User: The target is phosphoribosylpyrophosphate synthetase from a Bacteroidota bacterium.

Target sequence: MITQRSSVGFDTLYDAIEQAKREGYSIEFVINERGFLDPDSGKTYLPESITAMEVIRIDAPYSEPDAQSILYLLQTVDGRRGWVSDAYGPYSNETLAGHLSRIVENFNSES

Starting nanobody, numbered sequentially: QVQLQESGGGLVQPGGSLRLSCAASGTGSRLNAMGWYRQAPGKERELVASILPGGSTRYAESVEGRFTISRDNVKNTLYLQMNSLKPEDTAMYYCRDFYTDSWGQGTQVTVSS

The two are predicted to dock like this:
């Protein structure tokens, strides 16, 4: 399932990530060509293996009005929980967008 | 396709230091997210250190404070500085490019008195 969380309680991406970790989203997923890698376990989760996604938009501070970040909280089919942000993509965000589209498509086909 | 080649392993006494290098070549990687893994005989391969896309570094608890991961984006090379080495650090060390999920061939580190 896909949900959105209000950004009102988060001043920065860092604060949102720290709160996510406290909520049990402990994996910092790395985007690879196939999906979402957990470097600690070495396992890559395909987008189709994501069972829940929560989206948190972090609005830019007044001094940087065009700087916006999105934090995605992901739950996997084997019950693991982690996060990924579009702000931490050092290469094209097209790969992330493709993975996210497959997550959305998979949820829509299962609804 | 990225190609990774590790070097810098060897035999060292306890308390010694080594610096491992992982040279990256080919297409598909910019050394943005990579890690060092190690595998001792009879054990599973484990993450030792990583640099993640946001630039943060992470270390296995057993090596924190002793090992330092770094990269040189001009040379396309990932490094692992290993200080205060212990016999339990003996393993084959591998680098991994997370984006392409590519591995190097490994470099042996042996810590023996």
């Amino acid at each position: 399932m896909i949900t959105q969380r209000s950004s009102v309680g988060f001043d920065t991406l860092y604060d949102a990530i720290e709160q996510a970790k406290r909520e049990g989203y402990s994996i910092e997923f790395v985007i690879n060509e196939r999906g979402f890698l957990d470097p600690d376990s070495g396992k890559t989760y395909l987008p189709e293996s994501i069972t829940a996604m929560e989206v948190i938009r972090i609005d830019a501070p007044y001094s940087e009005p065009d700087a916006q970040s999105i934090l995605y909280l992901l739950q996997t089919v084997d019950g693991r929980r982690g996060w990924v942000s579009d702000a931490y993509g050092p290469y094209s965000n097209e790969t992330l967008a493709g993975h996210l589209s497959r997550i959305v498509e998979n949820f829509n086909s299962e609804s | 396709q990225v190609q990774l080649q590790e070097s810098g392993g060897g035999l060292v006494q306890p308390g010694g230091s080594l610096r491992l290098s992982c040279a990256a070549s080919g297409t598909g990687s910019r050394l943005n997210a990579m890690g060092w893994y190690r595998q001792a005989p009879g054990k599973e391969r484990e993450l030792v250190a990583s640099i993640l896309p946001g630039g943060s570094t992470r270390y296995a608890e057993s090596v924190e404070g002793r090992f330092t991961i770094s990269r040189d984006n001009v040379k396309n090379t990932l490094y692992l500085q290993m200080n205060s080495l212990k016999p339990e650090d003996t393993a084959m060390y591998y680098c991994r490019d997370f984006y392409t999920d590519s591995w190097g061939q490994g470099t042996q580190v042996t810590v023996s008195s």

Reply: All structures and binding effects here are computed, not measured.

User: What does L52→N do in the nanobody's CDR2?

Reply: L52 rests against target E28. The variant scores below the parent sequence. Asparagine only grazes target E28 and Y88, and binder P53 loses target V30 and Y88, so the shorter, polar side chain probably supports this loop less well.

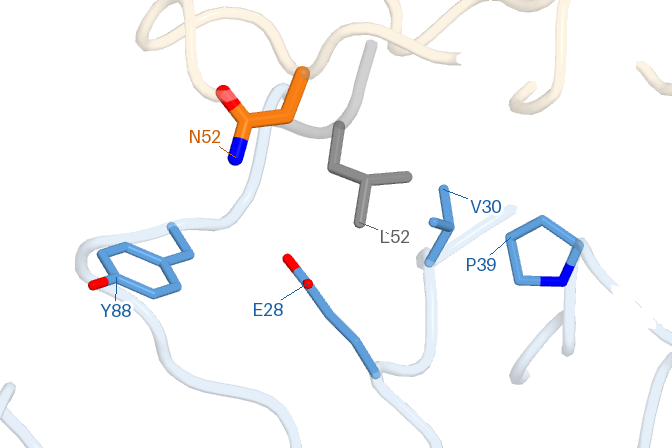
L52→N near target E28, V30 and Y88, with the old side chain gray, the new one orange and target residues blue. Throughout, dashed lines are the polar contacts of just the one model drawn; the discussion ignores those that don't recur across predictions.

User: And L52→I with T100→Y in CDR3?

Reply: L52 meets target E28, while T100 skims target E33. This pair also scores below the parent. Y100 settles against E33, but I52 makes little contact and binder P53 loses the same partners, suggesting that CDR2 is again disturbed.

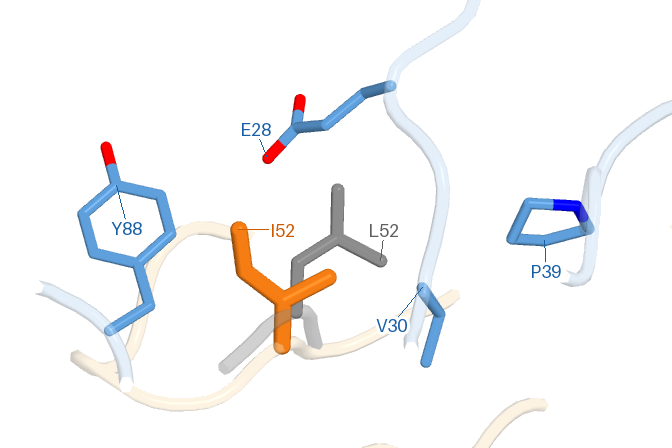
L52→I near target E28, V30 and Y88.

User: What about L52→F with Y99→E?

Reply: Besides L52's contact with target E28, this affects Y99, which lies against target N32, E33 and T95, hydrogen-bonding to T95 and, backbone to backbone, to E33. The variant scores far below the parent. No reliable binding arrangement emerges, so contacts cannot show which substitution is responsible.

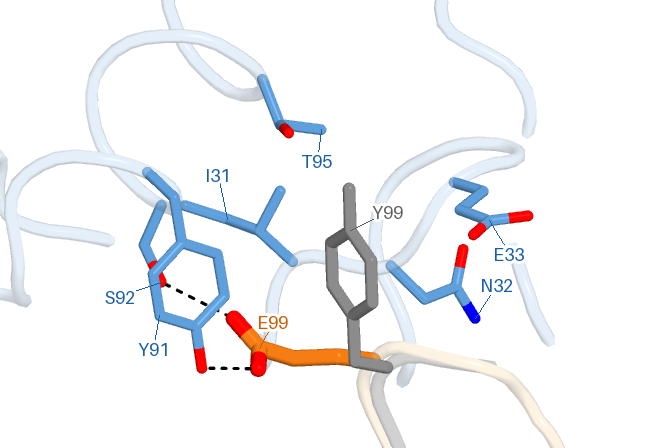
Y99→E near target N32, E33 and T95.

User: How does Y99→R fare with T100→G?

Reply: Y99 has that same network, and T100 only brushes target E33. The result is far below the parent, with no dependable placement of the nanobody. Losing the ring could matter, as could glycine's flexibility.

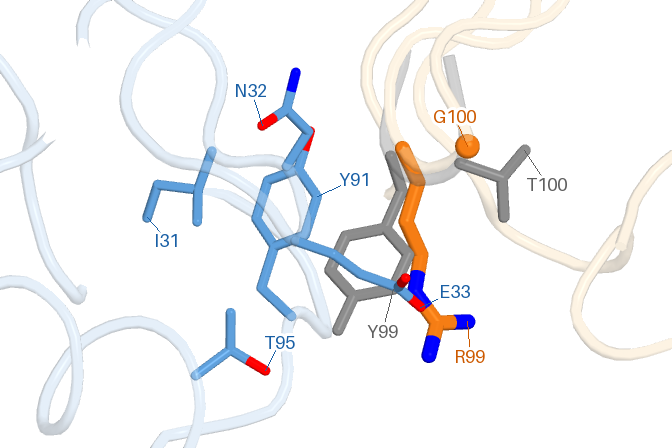
Y99→R and T100→G near target N32, E33 and T95.

User: What happens with L52→Y?

Reply: This replaces the leucine touching target E28, and it scores about level with the parent, which is retained. Tyrosine reaches target V30 while binder P53 loses it, apparently trading one contact for another.

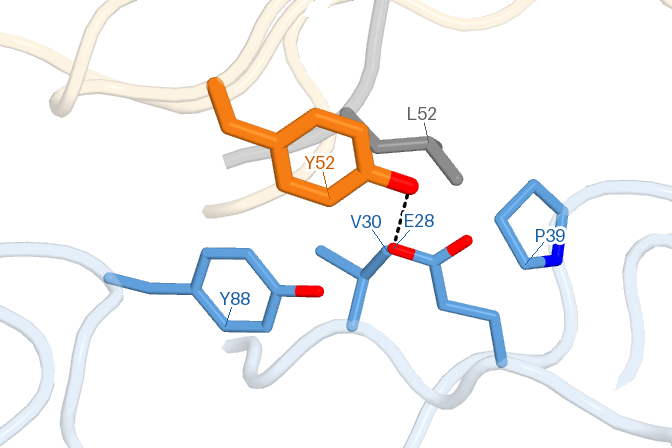
L52→Y near target E28 and V30.

User: And P53→S next door?

Reply: P53 sits against target V30 and Y88. Serine scores below the parent. It keeps Y88 but not V30, plausibly because it offers less nonpolar surface.

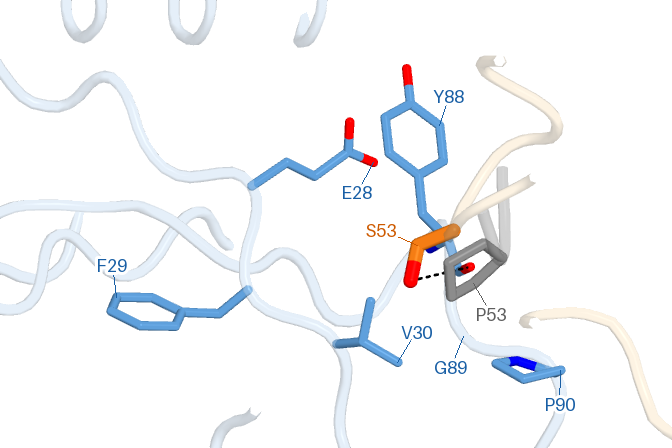
P53→S near target V30 and Y88.

User: What does D101→E do in CDR3?

Reply: D101 hardly reaches target T44. The variant scores above the parent sequence and replaces it. E101 forms a salt bridge with target R34, hydrogen-bonds to T44 and touches target N32. Binder F98 gains a backbone hydrogen bond to that N32, though binder R96 leaves target L37. The extra methylene likely brings the same charge within reach of its partners.

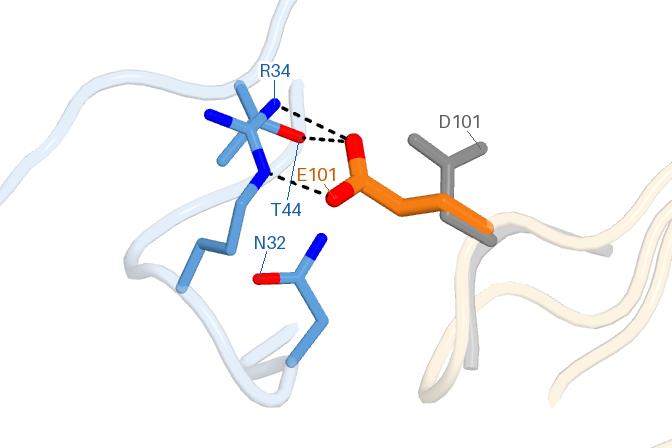
D101→E near target N32, R34 and T44.

User: What about R58→H in CDR2 with R96→F in CDR3?

Reply: In the current parent, R58 forms salt bridges with target E28 and D40, and R96 hydrogen-bonds to the backbone of target G42. Together the substitutions score far below it. H58 barely reaches E28, F96 leans on target L37, and binder L52 and E101 each lose a contact. The rings probably cannot replace the arginines' polar interactions, though their separate costs are unknown.

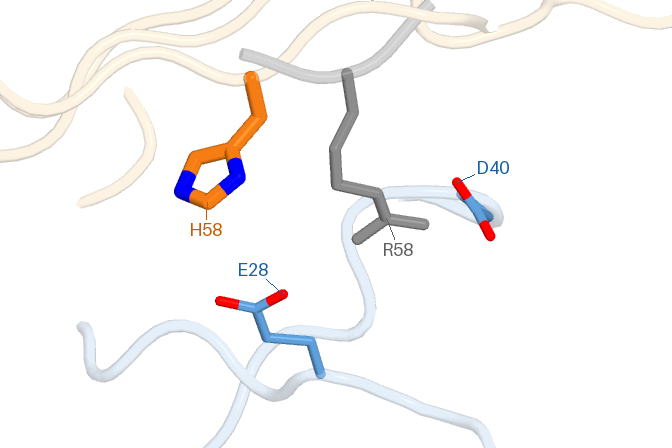
R58→H near target E28 and D40.

User: How does F98→N compare?

Reply: F98 covers target V30, L37 and P39, alongside its backbone bond to target N32. Asparagine scores below the parent. The bond and the L37 contact survive, but V30 and P39 are lost, as is binder E101's contact with target N32. A small amide seems a poor cover for this hydrophobic patch.

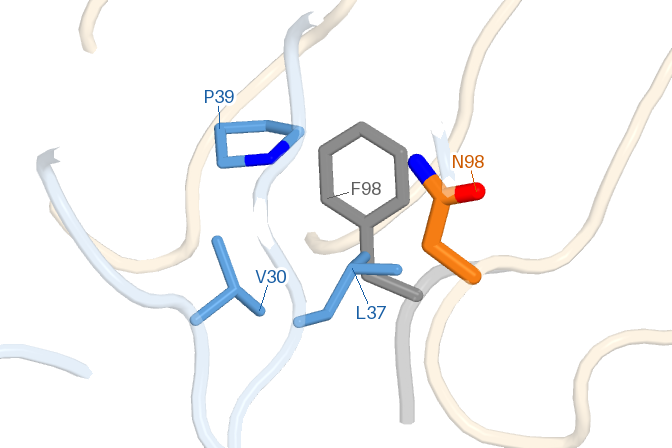
F98→N near target V30, L37 and P39.

User: And F98→Y with E101→L?

Reply: F98 spans that patch, while E101 engages target N32, R34 and T44. This variant scores far below the parent. Y98 keeps only L37 and P39, and leucine can form neither the salt bridge nor the side-chain hydrogen bond. Binder Y37 and R96 also lose hydrogen bonds to the target backbone. These losses likely outweigh new contacts from binder A33 and S56.

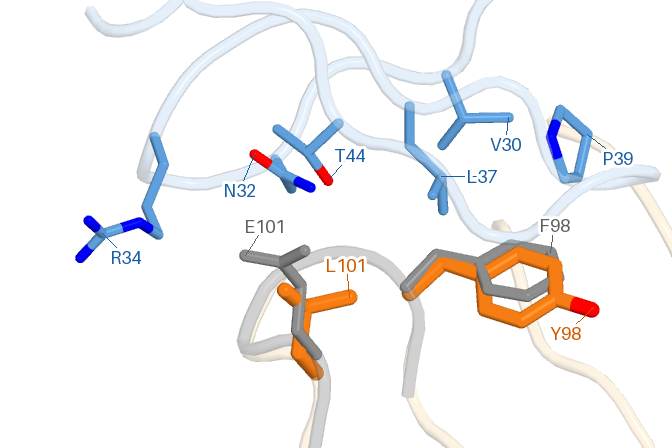
F98→Y and E101→L near target V30, R34, L37, P39 and T44.

User: What does Y99→E do alone?

Reply: Y99 touches target N32, E33 and T95, hydrogen-bonding to the last two. On its own, the substitution scores far below the parent. Glutamate touches only target Y91, and binder F98 loses its backbone bond, although binder A33 gains target V30. Losing the ring and placing an acid near target E33 may both hurt.

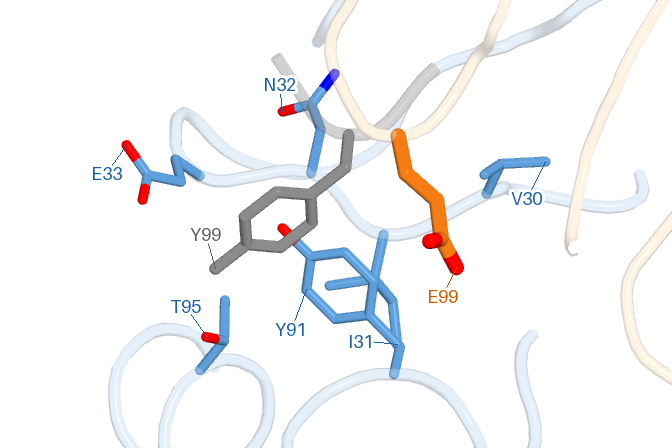
Y99→E near target N32, E33, Y91 and T95.

User: What about L52→R with G54→A?

Reply: L52 contacts target E28, and G54 just grazes target Y88. The pair scores above the parent, and both substitutions carry forward. R52 lies against target E28 and V30 and forms a salt bridge with E28, while A54 meets Y88. Complementary charge and an added methyl group could each contribute.

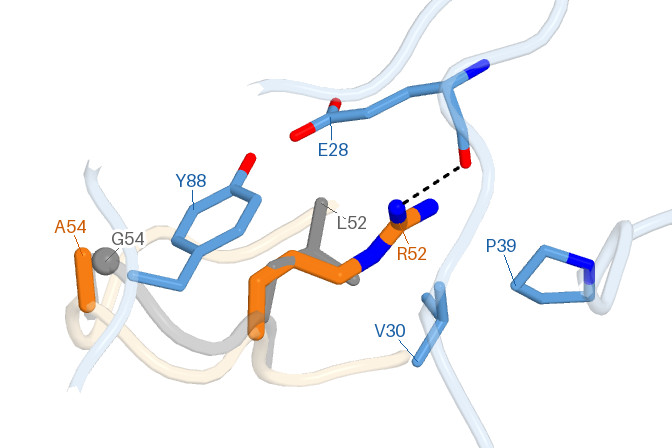
L52→R and G54→A near target E28, V30 and Y88.

User: And A33→P in CDR1 with P53→Y?

Reply: Binder A33 lightly touches target V30, and P53 now rests only on target Y88. Scoring above the parent, this variant becomes the new parent sequence. P33 presses against V30, while Y53 contacts target I31 and S92 and hydrogen-bonds to the I31 backbone. Binder R52 and E101 lose some packing but keep their salt bridges. The added contacts probably help, though neither substitution is isolated.

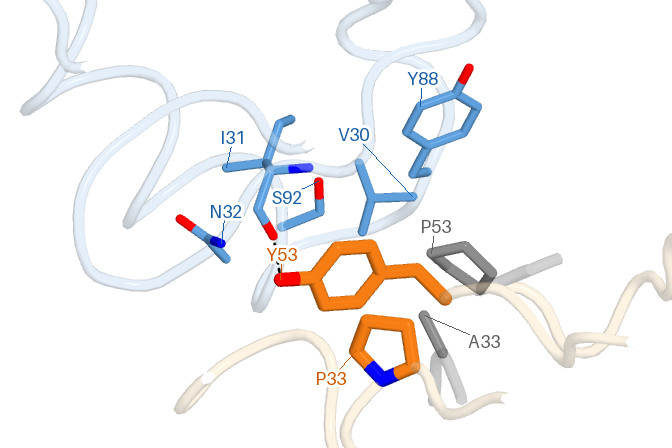
P53→Y and A33→P near target V30, I31, Y88 and S92.

User: What happens with Y99→I?

Reply: Y99 still holds target N32, E33 and T95. Isoleucine scores below the parent. It touches only E33, both hydrogen bonds disappear, and binder Y53 stops packing against target I31. Hydrophobicity alone seems unable to replace tyrosine's reach and hydroxyl.

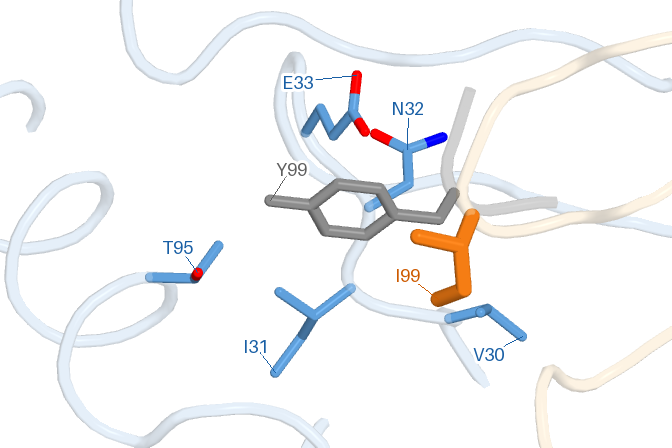
Y99→I near target N32, E33 and T95.

User: And F98→Y by itself?

Reply: F98 covers target V30, L37 and P39 and bonds to target N32 through its backbone. The variant scores below the parent. Tyrosine keeps the three nonpolar contacts and binder E101 regains target N32, but the backbone bond goes, and binder Y53 and Y99 lose packing against target I31 and T95, respectively. The added hydroxyl may nudge the loops out of position.

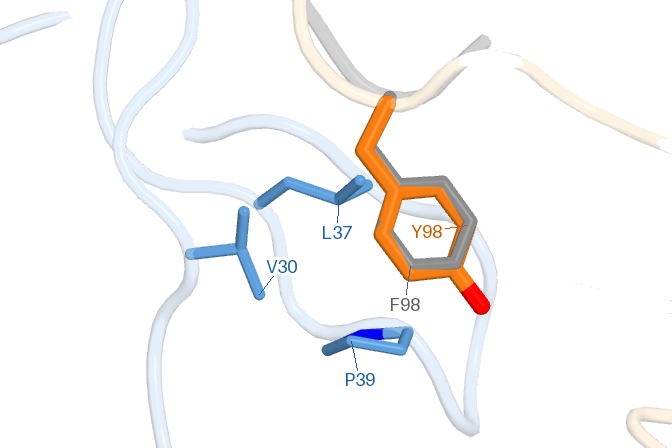
F98→Y near target V30, L37 and P39.

User: What about R52→H with Y53→T?

Reply: R52 pairs with target E28 and touches V30, while Y53 engages target I31 and S92. The combination scores below the parent. H52 only brushes E28 and V30, and T53 scarcely meets S92. The shorter side chains give up a salt bridge and a hydrogen bond, which likely explains the drop.

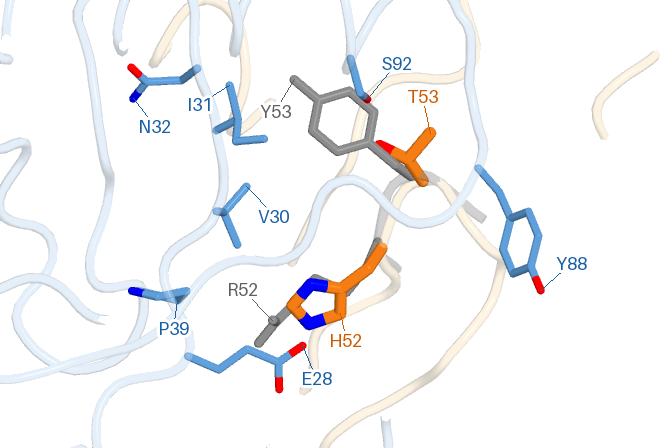
Y53→T and R52→H near target E28, V30, I31 and S92.

User: Which design is best overall, and what does this target want?

Reply: The best carries A33→P, L52→R, P53→Y, G54→A and D101→E. It scores far above the starting nanobody, with a confidently predicted interface.

Final sequence: QVQLQESGGGLVQPGGSLRLSCAASGTGSRLNPMGWYRQAPGKERELVASIRYAGSTRYAESVEGRFTISRDNVKNTLYLQMNSLKPEDTAMYYCRDFYTESWGQGTQVTVSS

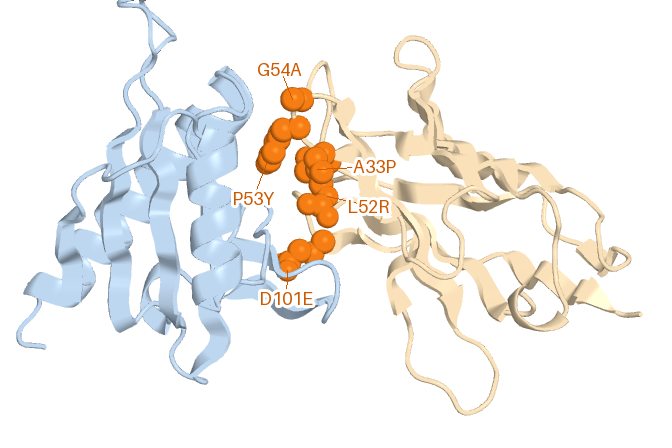
The final complex, with the target pale blue, the binder pale orange and side chains that differ from the start as orange spheres.

In CDR3, the predictions favor phenylalanine at 98 over the nonpolar target V30, L37 and P39, tyrosine at 99 against target N32, E33 and T95, and glutamate at 101, long enough to reach target R34 and T44.

The best-scoring design also places binder R52 and R58 against target E28, P33 on target V30 and Y53 beside target I31 and S92, while R96 bonds to the target G42 backbone. Support for these choices comes from paired substitutions, so their individual worth is less certain. Framework Y37 and L47 contact target P39, but no variant tests them.

The predictions disfavor replacing binder Y99, especially with an acid, adding polarity at 98, and putting small polar residues at 52 or 53. Variants that remove the salt bridges to target E28 or R34 also score lower.